User: What surface does this minibinder cover on its target, the phosphomannose isomerase type II C-terminal cupin domain?

Target: MKPFVIKKPWGEFIQFTHDEKSTVKILVVKPNEILSLQSHNTRAEFWYVIEGTPHFVTGKSTKKYKAGDSVKVAKKTKHRIINKSKKLVRVLEISTGIFDENDIIRYEDKYQRVKK

Starting binder: SFEDLFYMDFSVKTAVAIVSALVDSEYKRVIKDAIKFIEHILEYKKGVSEKDKKYLRKNLKKLKAK

Predicted starting complex, target first:
């Protein structure tokens, strides 16, 4: 399968898989950008830092990470990626479980005022 | 840790995709983790085609040369 790119206001993601048990993406987050705070009921996520020094929100915790660090995000857990640095952040995101676009609950979104 | 991936039930297609996401890294921690993951796939994962094994071995050699 050929990777495909989805542009976002905060950067982009590069998706390597589609219609499989696991969804594999690279999230590319621009300097000083922040992703939505969200949860999903039916999928868990694994985040591995490829590049940069993101902060990850997982539940009530917010911590800084570096290349080679990883976290697990259980189903139903609020989570968010924050790039407070002047460099790109690249995160390998592996989602497992049932992938359902209607399963995303967004609590905060910097760009929700921008219609697409 | 990254080694948690070794115990996840990925399809061969997904495991190879993860390798592809990592192989161009210049970060030592990421290179080391990618090497370990490829070695794990070659050693333990069932159903890996000869084409995919060739791809994995090629990238393993490339990563080890960094």

Expert: It lies across a largely hydrophobic face of β-strands, including the target's Val24, Ile26, Phe46, Tyr48, Ile50 and Ile94, with charged residues such as Glu20 and Lys72 around it. All structures and outcomes here come from computational prediction, not measurement.

User: Before I order Phe10Gln with Ala17Tyr, does the pair hurt binding?

Expert: No, it is predicted to be essentially neutral. Loop residue Phe10 rests against the target's Ser22 and Ile94, which glutamine only grazes. In helix 2, Tyr17 keeps alanine's contact with target Phe16 and also reaches Pro3. Gained and lost packing may cancel. The starting sequence remains the working design.

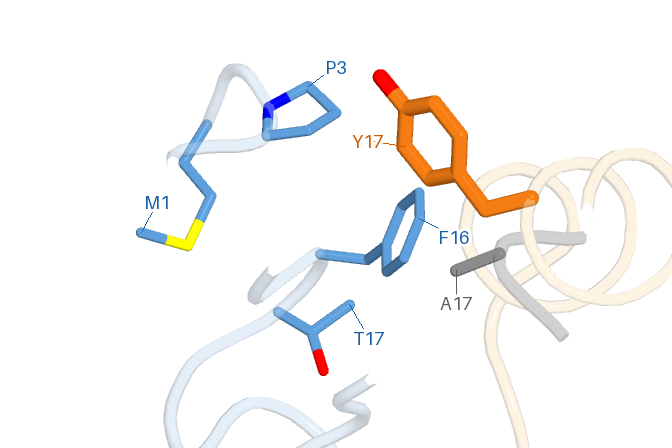
Ala17Tyr, with the old side chain gray, the new one orange and target residues Met1, Pro3, Phe16 and Thr17 blue. Dashes in these pictures mark polar contacts in a single prediction; only those that persist from model to model count as bonds in the text.

User: Does the Ser1Leu and Ser11Asn variant improve binding?

Expert: No, predicted binding is neither better nor worse. At the binder's N-terminus, leucine settles against target Ser70, Val71 and Lys72, where serine made little contact. Loop residue 11, however, loses its hydrogen bond to target Glu20, possibly offsetting that gain. Neither mutation is kept.

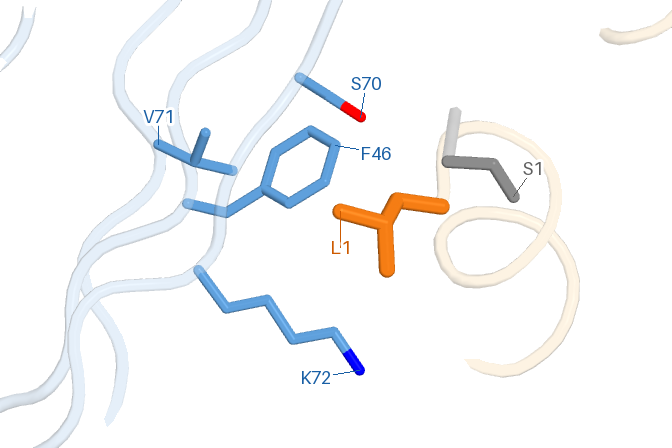
Ser1Leu beside target Phe46, Ser70, Val71 and Lys72.

User: Tell me if Val16Ile with Asp33Asn compromises binding.

Expert: Yes, predicted binding is compromised, so both are dropped. Position 16 in helix 2 has no steady target contact either way. In helix 3, Asn33 retains aspartate's hydrogen bond to target Tyr48 but no longer packs against it, and binder Arg29 loses its hydrogen bond to the target's Gly68 backbone. Helix 3 may sit less snugly, though either mutation could be responsible.

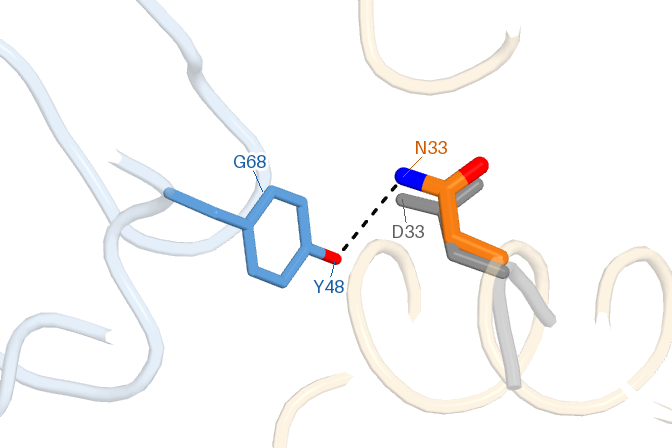
Asp33Asn with target Tyr48 and Gly68.

User: Would ordering Ser20Phe with Lys62Glu cost me any binding?

Expert: No, the prediction is that it helps, and this becomes the working design. Ser20 in helix 2 has no lasting target contact, whereas phenylalanine reaches the target's Met1 and Phe16. Position 62 in helix 4 stays off the interface. The new hydrophobic packing is the likelier cause, although the mutations come together. The gain survives the loss of binder Asp9's salt bridge to target Lys21.

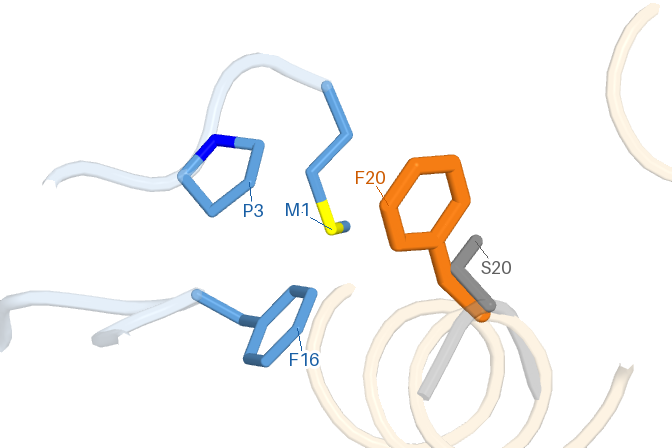
Ser20Phe with target Met1, Pro3 and Phe16.

User: Is Ala15Leu an improvement?

Expert: Yes, a predicted improvement, and it joins the working design. Neither side chain at this helix 2 position touches the target steadily, though neighboring Val16 now meets target Met1. Leucine might adjust the binder's own packing, but the contacts offer no direct explanation.

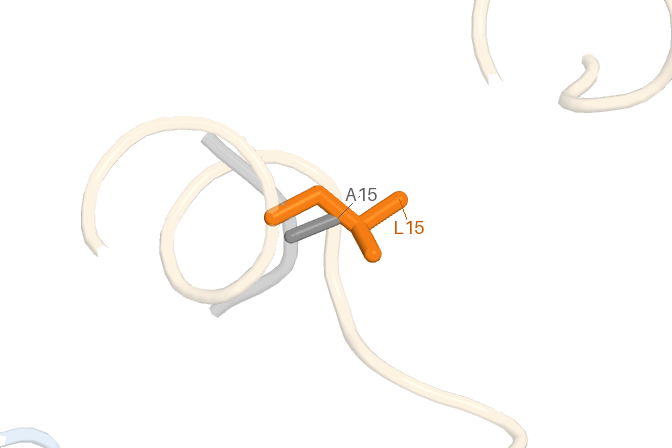
Ala15Leu, with no target residue close enough to be drawn.

User: Do Phe2Met and Ile18Lys compromise binding?

Expert: Yes, severely in the prediction, which no longer places the binder with confidence. In the working design, Phe2 in helix 1 lies against target Tyr48, and Ile18 in helix 2 against target Val24 and Ile94. Burying a lysine's charge among those hydrocarbons is probably costly, and losing the aromatic ring may add to it. Both are discarded.

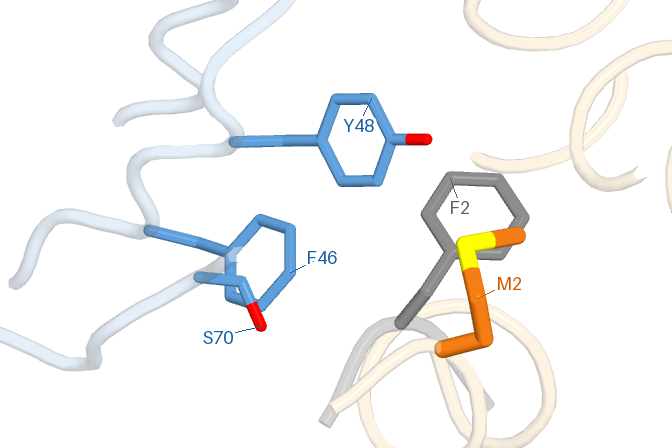
Phe2Met near target Phe46, Tyr48 and Ser70.

User: Before Thr14Tyr and Val30Phe go on the order sheet, do they hurt?

Expert: Yes, predicted binding suffers badly, with no reliable bound arrangement, and neither is retained. Thr14 in helix 2 sits against target Ser22, and Val30 in helix 3 against target Tyr48 and Ile50. Both compact side chains already meet the surface, so an aromatic ring at either might push the partners apart.

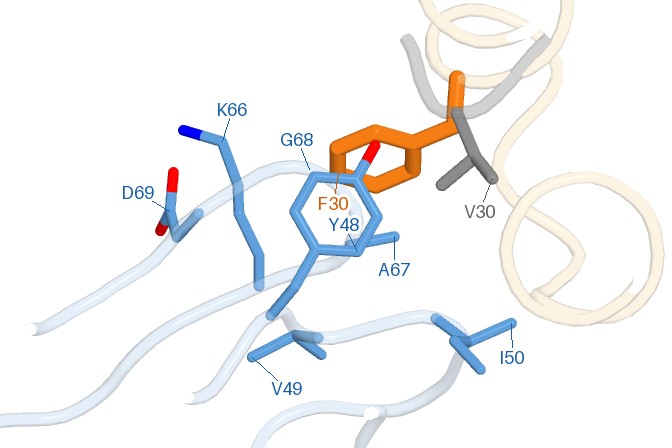
Val30Phe laid onto the earlier design's pose, near target Tyr48, Val49, Ile50, Ala67 and Gly68.

User: Does Leu22Ile with Ser25Ala represent an improvement?

Expert: No, a large predicted regression that leaves the binder's placement uncertain. Leu22 in helix 2 contacts target Tyr48, Ile50 and Leu92, while loop residue Ser25 just brushes target Ile50. Isoleucine's shape may fit poorly, or the loop may need serine's hydroxyl, but the contacts cannot settle it. The working design stands.

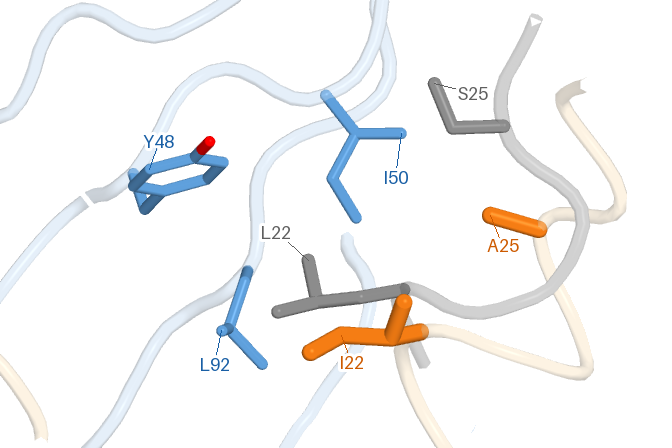
Leu22Ile and Ser25Ala with target Tyr48, Ile50 and Leu92.

User: Tell me whether Phe20Ile with Leu22Val weakens binding.

Expert: No, predicted binding is intact, though no better, so neither is adopted. Ile20 preserves phenylalanine's contact with target Phe16. Val22 holds target Tyr48 but lets go of Ile50 and Leu92, while new hydrogen bonds from binder Ser1 and Arg29 may compensate. Valine branches near the backbone just as isoleucine does, so branching alone is unlikely to explain the previous variant.

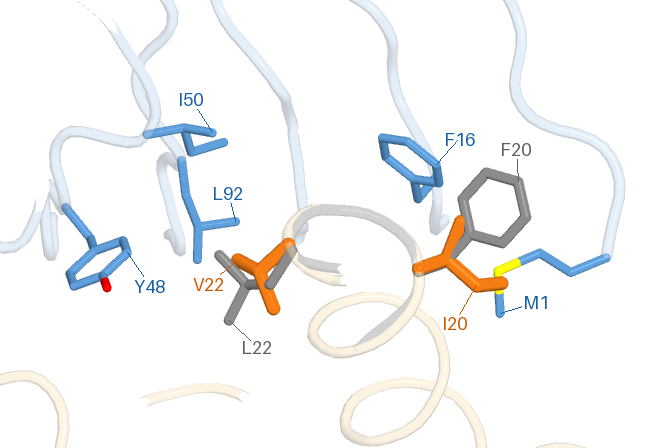
Phe20Ile and Leu22Val with target Met1, Phe16, Tyr48, Ile50 and Leu92.

User: If I order Tyr27Asn with Val30Ile, does binding suffer?

Expert: No, the expected effect is essentially neutral, and the working design stays. Loop residue Tyr27 leans on target Glu51 and Ala67, whereas asparagine only skims Ala67. Ile30 keeps valine's contacts with target Tyr48 and Ile50. Position 30 apparently has room for an extra carbon, and the tyrosine's contacts seem dispensable in this pairing.

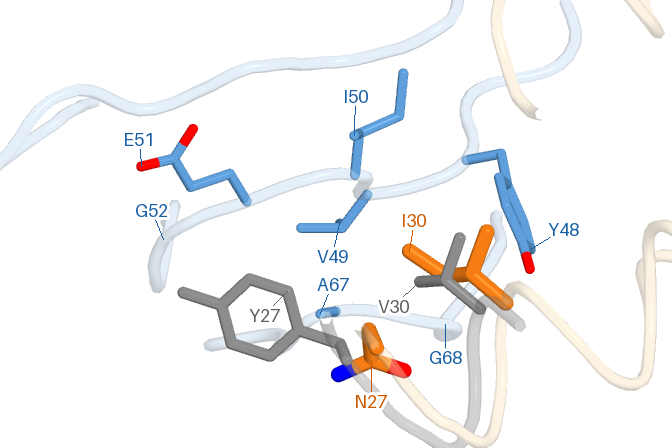
Tyr27Asn and Val30Ile with target Tyr48, Ile50, Glu51 and Ala67.

User: Does the Tyr27Trp and Arg29His variant bind better?

Expert: Yes, it is predicted to, and both enter the working design. Trp27 keeps target Glu51 and trades Ala67 for Ile50. In helix 3, Arg29 has a hydrogen bond to the target's Gly68 backbone and a salt bridge to Asp69, but lies near the like-charged Lys66. His29 instead hydrogen bonds to the backbone of target Val49 and Ile50, rests on Ala67 and Gly68, and bonds to Tyr48 through its own backbone.

That network, with less charge repulsion, plausibly outweighs the losses, which include binder Asp4's salt bridge to target Lys72 and binder Leu22's contacts with target Tyr48 and Ile50. Tryptophan may share the credit.

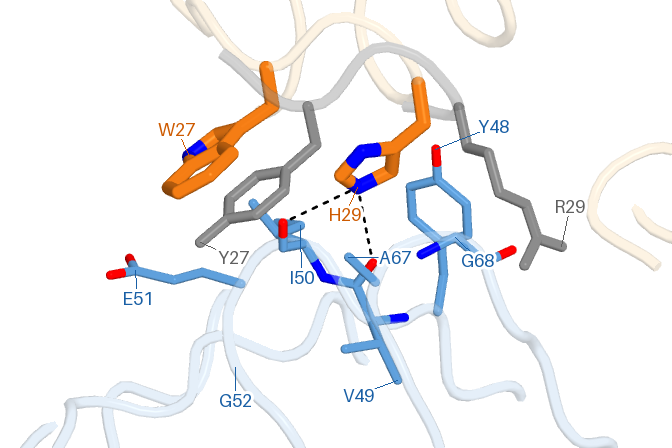
Tyr27Trp and Arg29His with target Tyr48, Val49, Ile50, Glu51, Ala67 and Gly68.

User: Is binding compromised by Met8Leu?

Expert: No, it holds level in the prediction. Met8, in the loop after helix 1, touches target Phe46 and Lys72, while leucine makes no steady contact. Those contacts therefore seem to contribute little. With nothing gained, methionine stays.

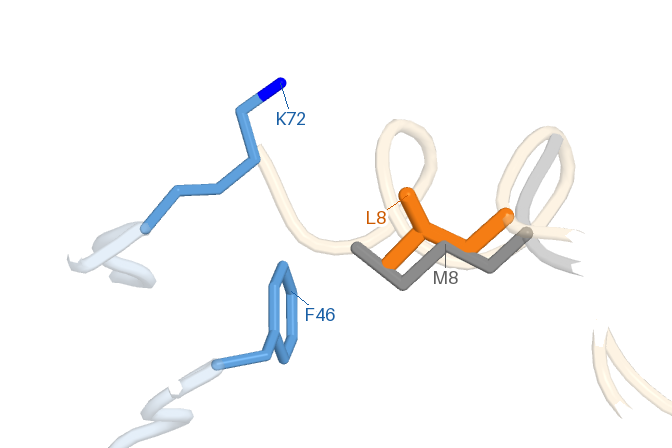
Met8Leu beside target Phe46 and Lys72.

User: Before I order Leu5Tyr with Lys13Ser, will they hurt binding?

Expert: Yes, predicted binding falls sharply, and both are dropped. Leu5 in helix 1 spans target Phe46 and Ile94, but tyrosine keeps only Phe46. In helix 2, Lys13 forms a salt bridge with target Glu20 that the short, uncharged serine cannot. Binder Phe2 also loses its backbone hydrogen bond to target Ser70, and binder Asp4 leaves target Lys72. The bulkier tyrosine may dislodge helix 1, though the lost charge pair could matter as much.

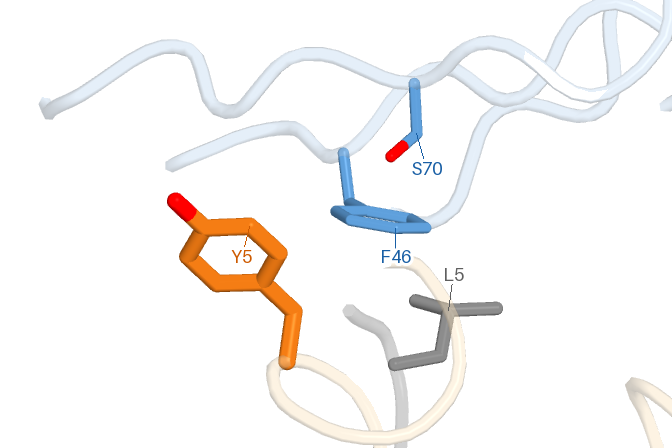
Leu5Tyr with the old binder laid onto the new pose, near target Phe46 and Ser70.

User: Does Ser11Phe improve on the working design?

Expert: No, it is a major predicted regression, with no trustworthy docked position, so serine stays. This loop residue now only grazes target Glu20, so lost contact hardly accounts for it. Since asparagine is tolerated here in an earlier variant, a large nonpolar ring probably crowds this polar spot or distorts the turn into helix 2.

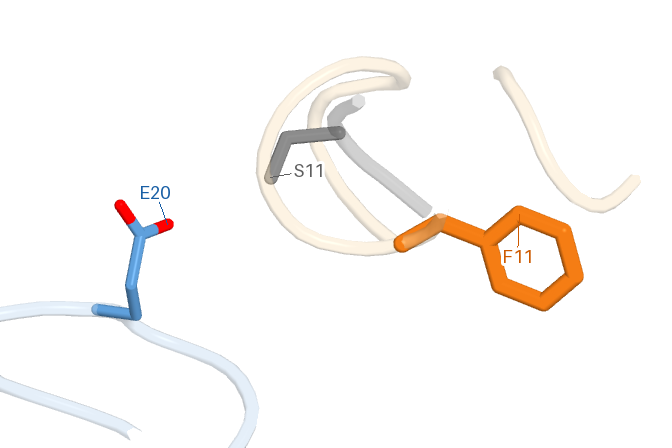
Ser11Phe laid onto the earlier design's pose, beside target Glu20.

User: Tell me if Val16Ile with His29Lys compromises binding.

Expert: Yes, predicted binding is weaker, and neither is kept. Ile16 gains a contact with target Met1 that valine lacks. Lys29 still touches target Gly68 but gives up Ala67 and histidine's hydrogen bonds to Tyr48, Val49 and Ile50. That suggests the histidine network matters, although Val16Ile appears in an earlier weakened variant too and may contribute.

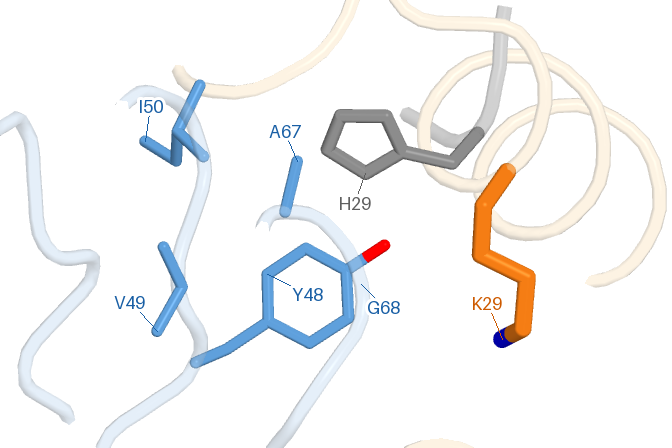
His29Lys with target Tyr48, Val49, Ile50, Ala67 and Gly68.

User: Does Ile18Met hurt binding if I add it to the order?

Expert: No, it is computed to be essentially neutral, so isoleucine stays. Methionine covers the same target residues, Val24 and Ile94. Set beside the lysine variant, this suggests that position 18 depends more on nonpolar character than on exact shape.

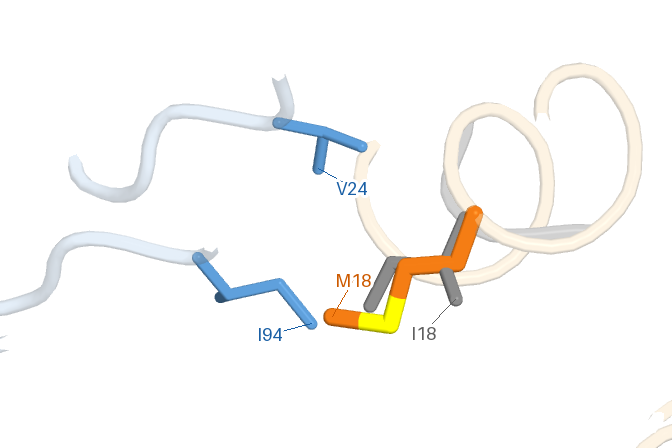
Ile18Met with target Val24 and Ile94.

User: Which design is best overall?

Expert: The one carrying Ala15Leu, Ser20Phe, Tyr27Trp, Arg29His and Lys62Glu. It is predicted to bind far better than the start, with a confidently modelled interface.

Final binder: SFEDLFYMDFSVKTLVAIVFALVDSEWKHVIKDAIKFIEHILEYKKGVSEKDKKYLRKNLKELKAK

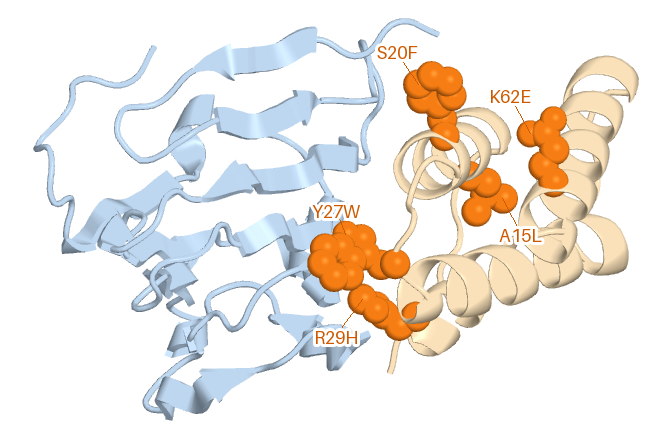
The final complex, with the target pale blue, the binder pale orange and side chains that differ from the start as orange spheres.

User: So what does this target want from a binder?

Expert: The predictions favor nonpolar side chains fitted to the strand face: binder Phe2 on target Tyr48, Leu5 on Phe46 and Ile94, isoleucine or methionine at 18 on Val24 and Ile94, and valine or isoleucine at 30 on Tyr48 and Ile50. They also favor phenylalanine or isoleucine at binder position 20, over target Phe16, and leucine at 15, away from the interface.

Around that core, the favored arrangement pairs binder His29 with the target backbone at Val49 and Ile50, Trp27 with Ile50 and Glu51, Asp33 with Tyr48, and Lys13 with Glu20.

The clearest thing to avoid is phenylalanine at binder position 11. The predictions also argue against a charge at 18, aromatic bulk at 5, 14 or 30, lysine at 29, and Leu22Ile with Ser25Ala, though each of those warnings rests on paired mutations.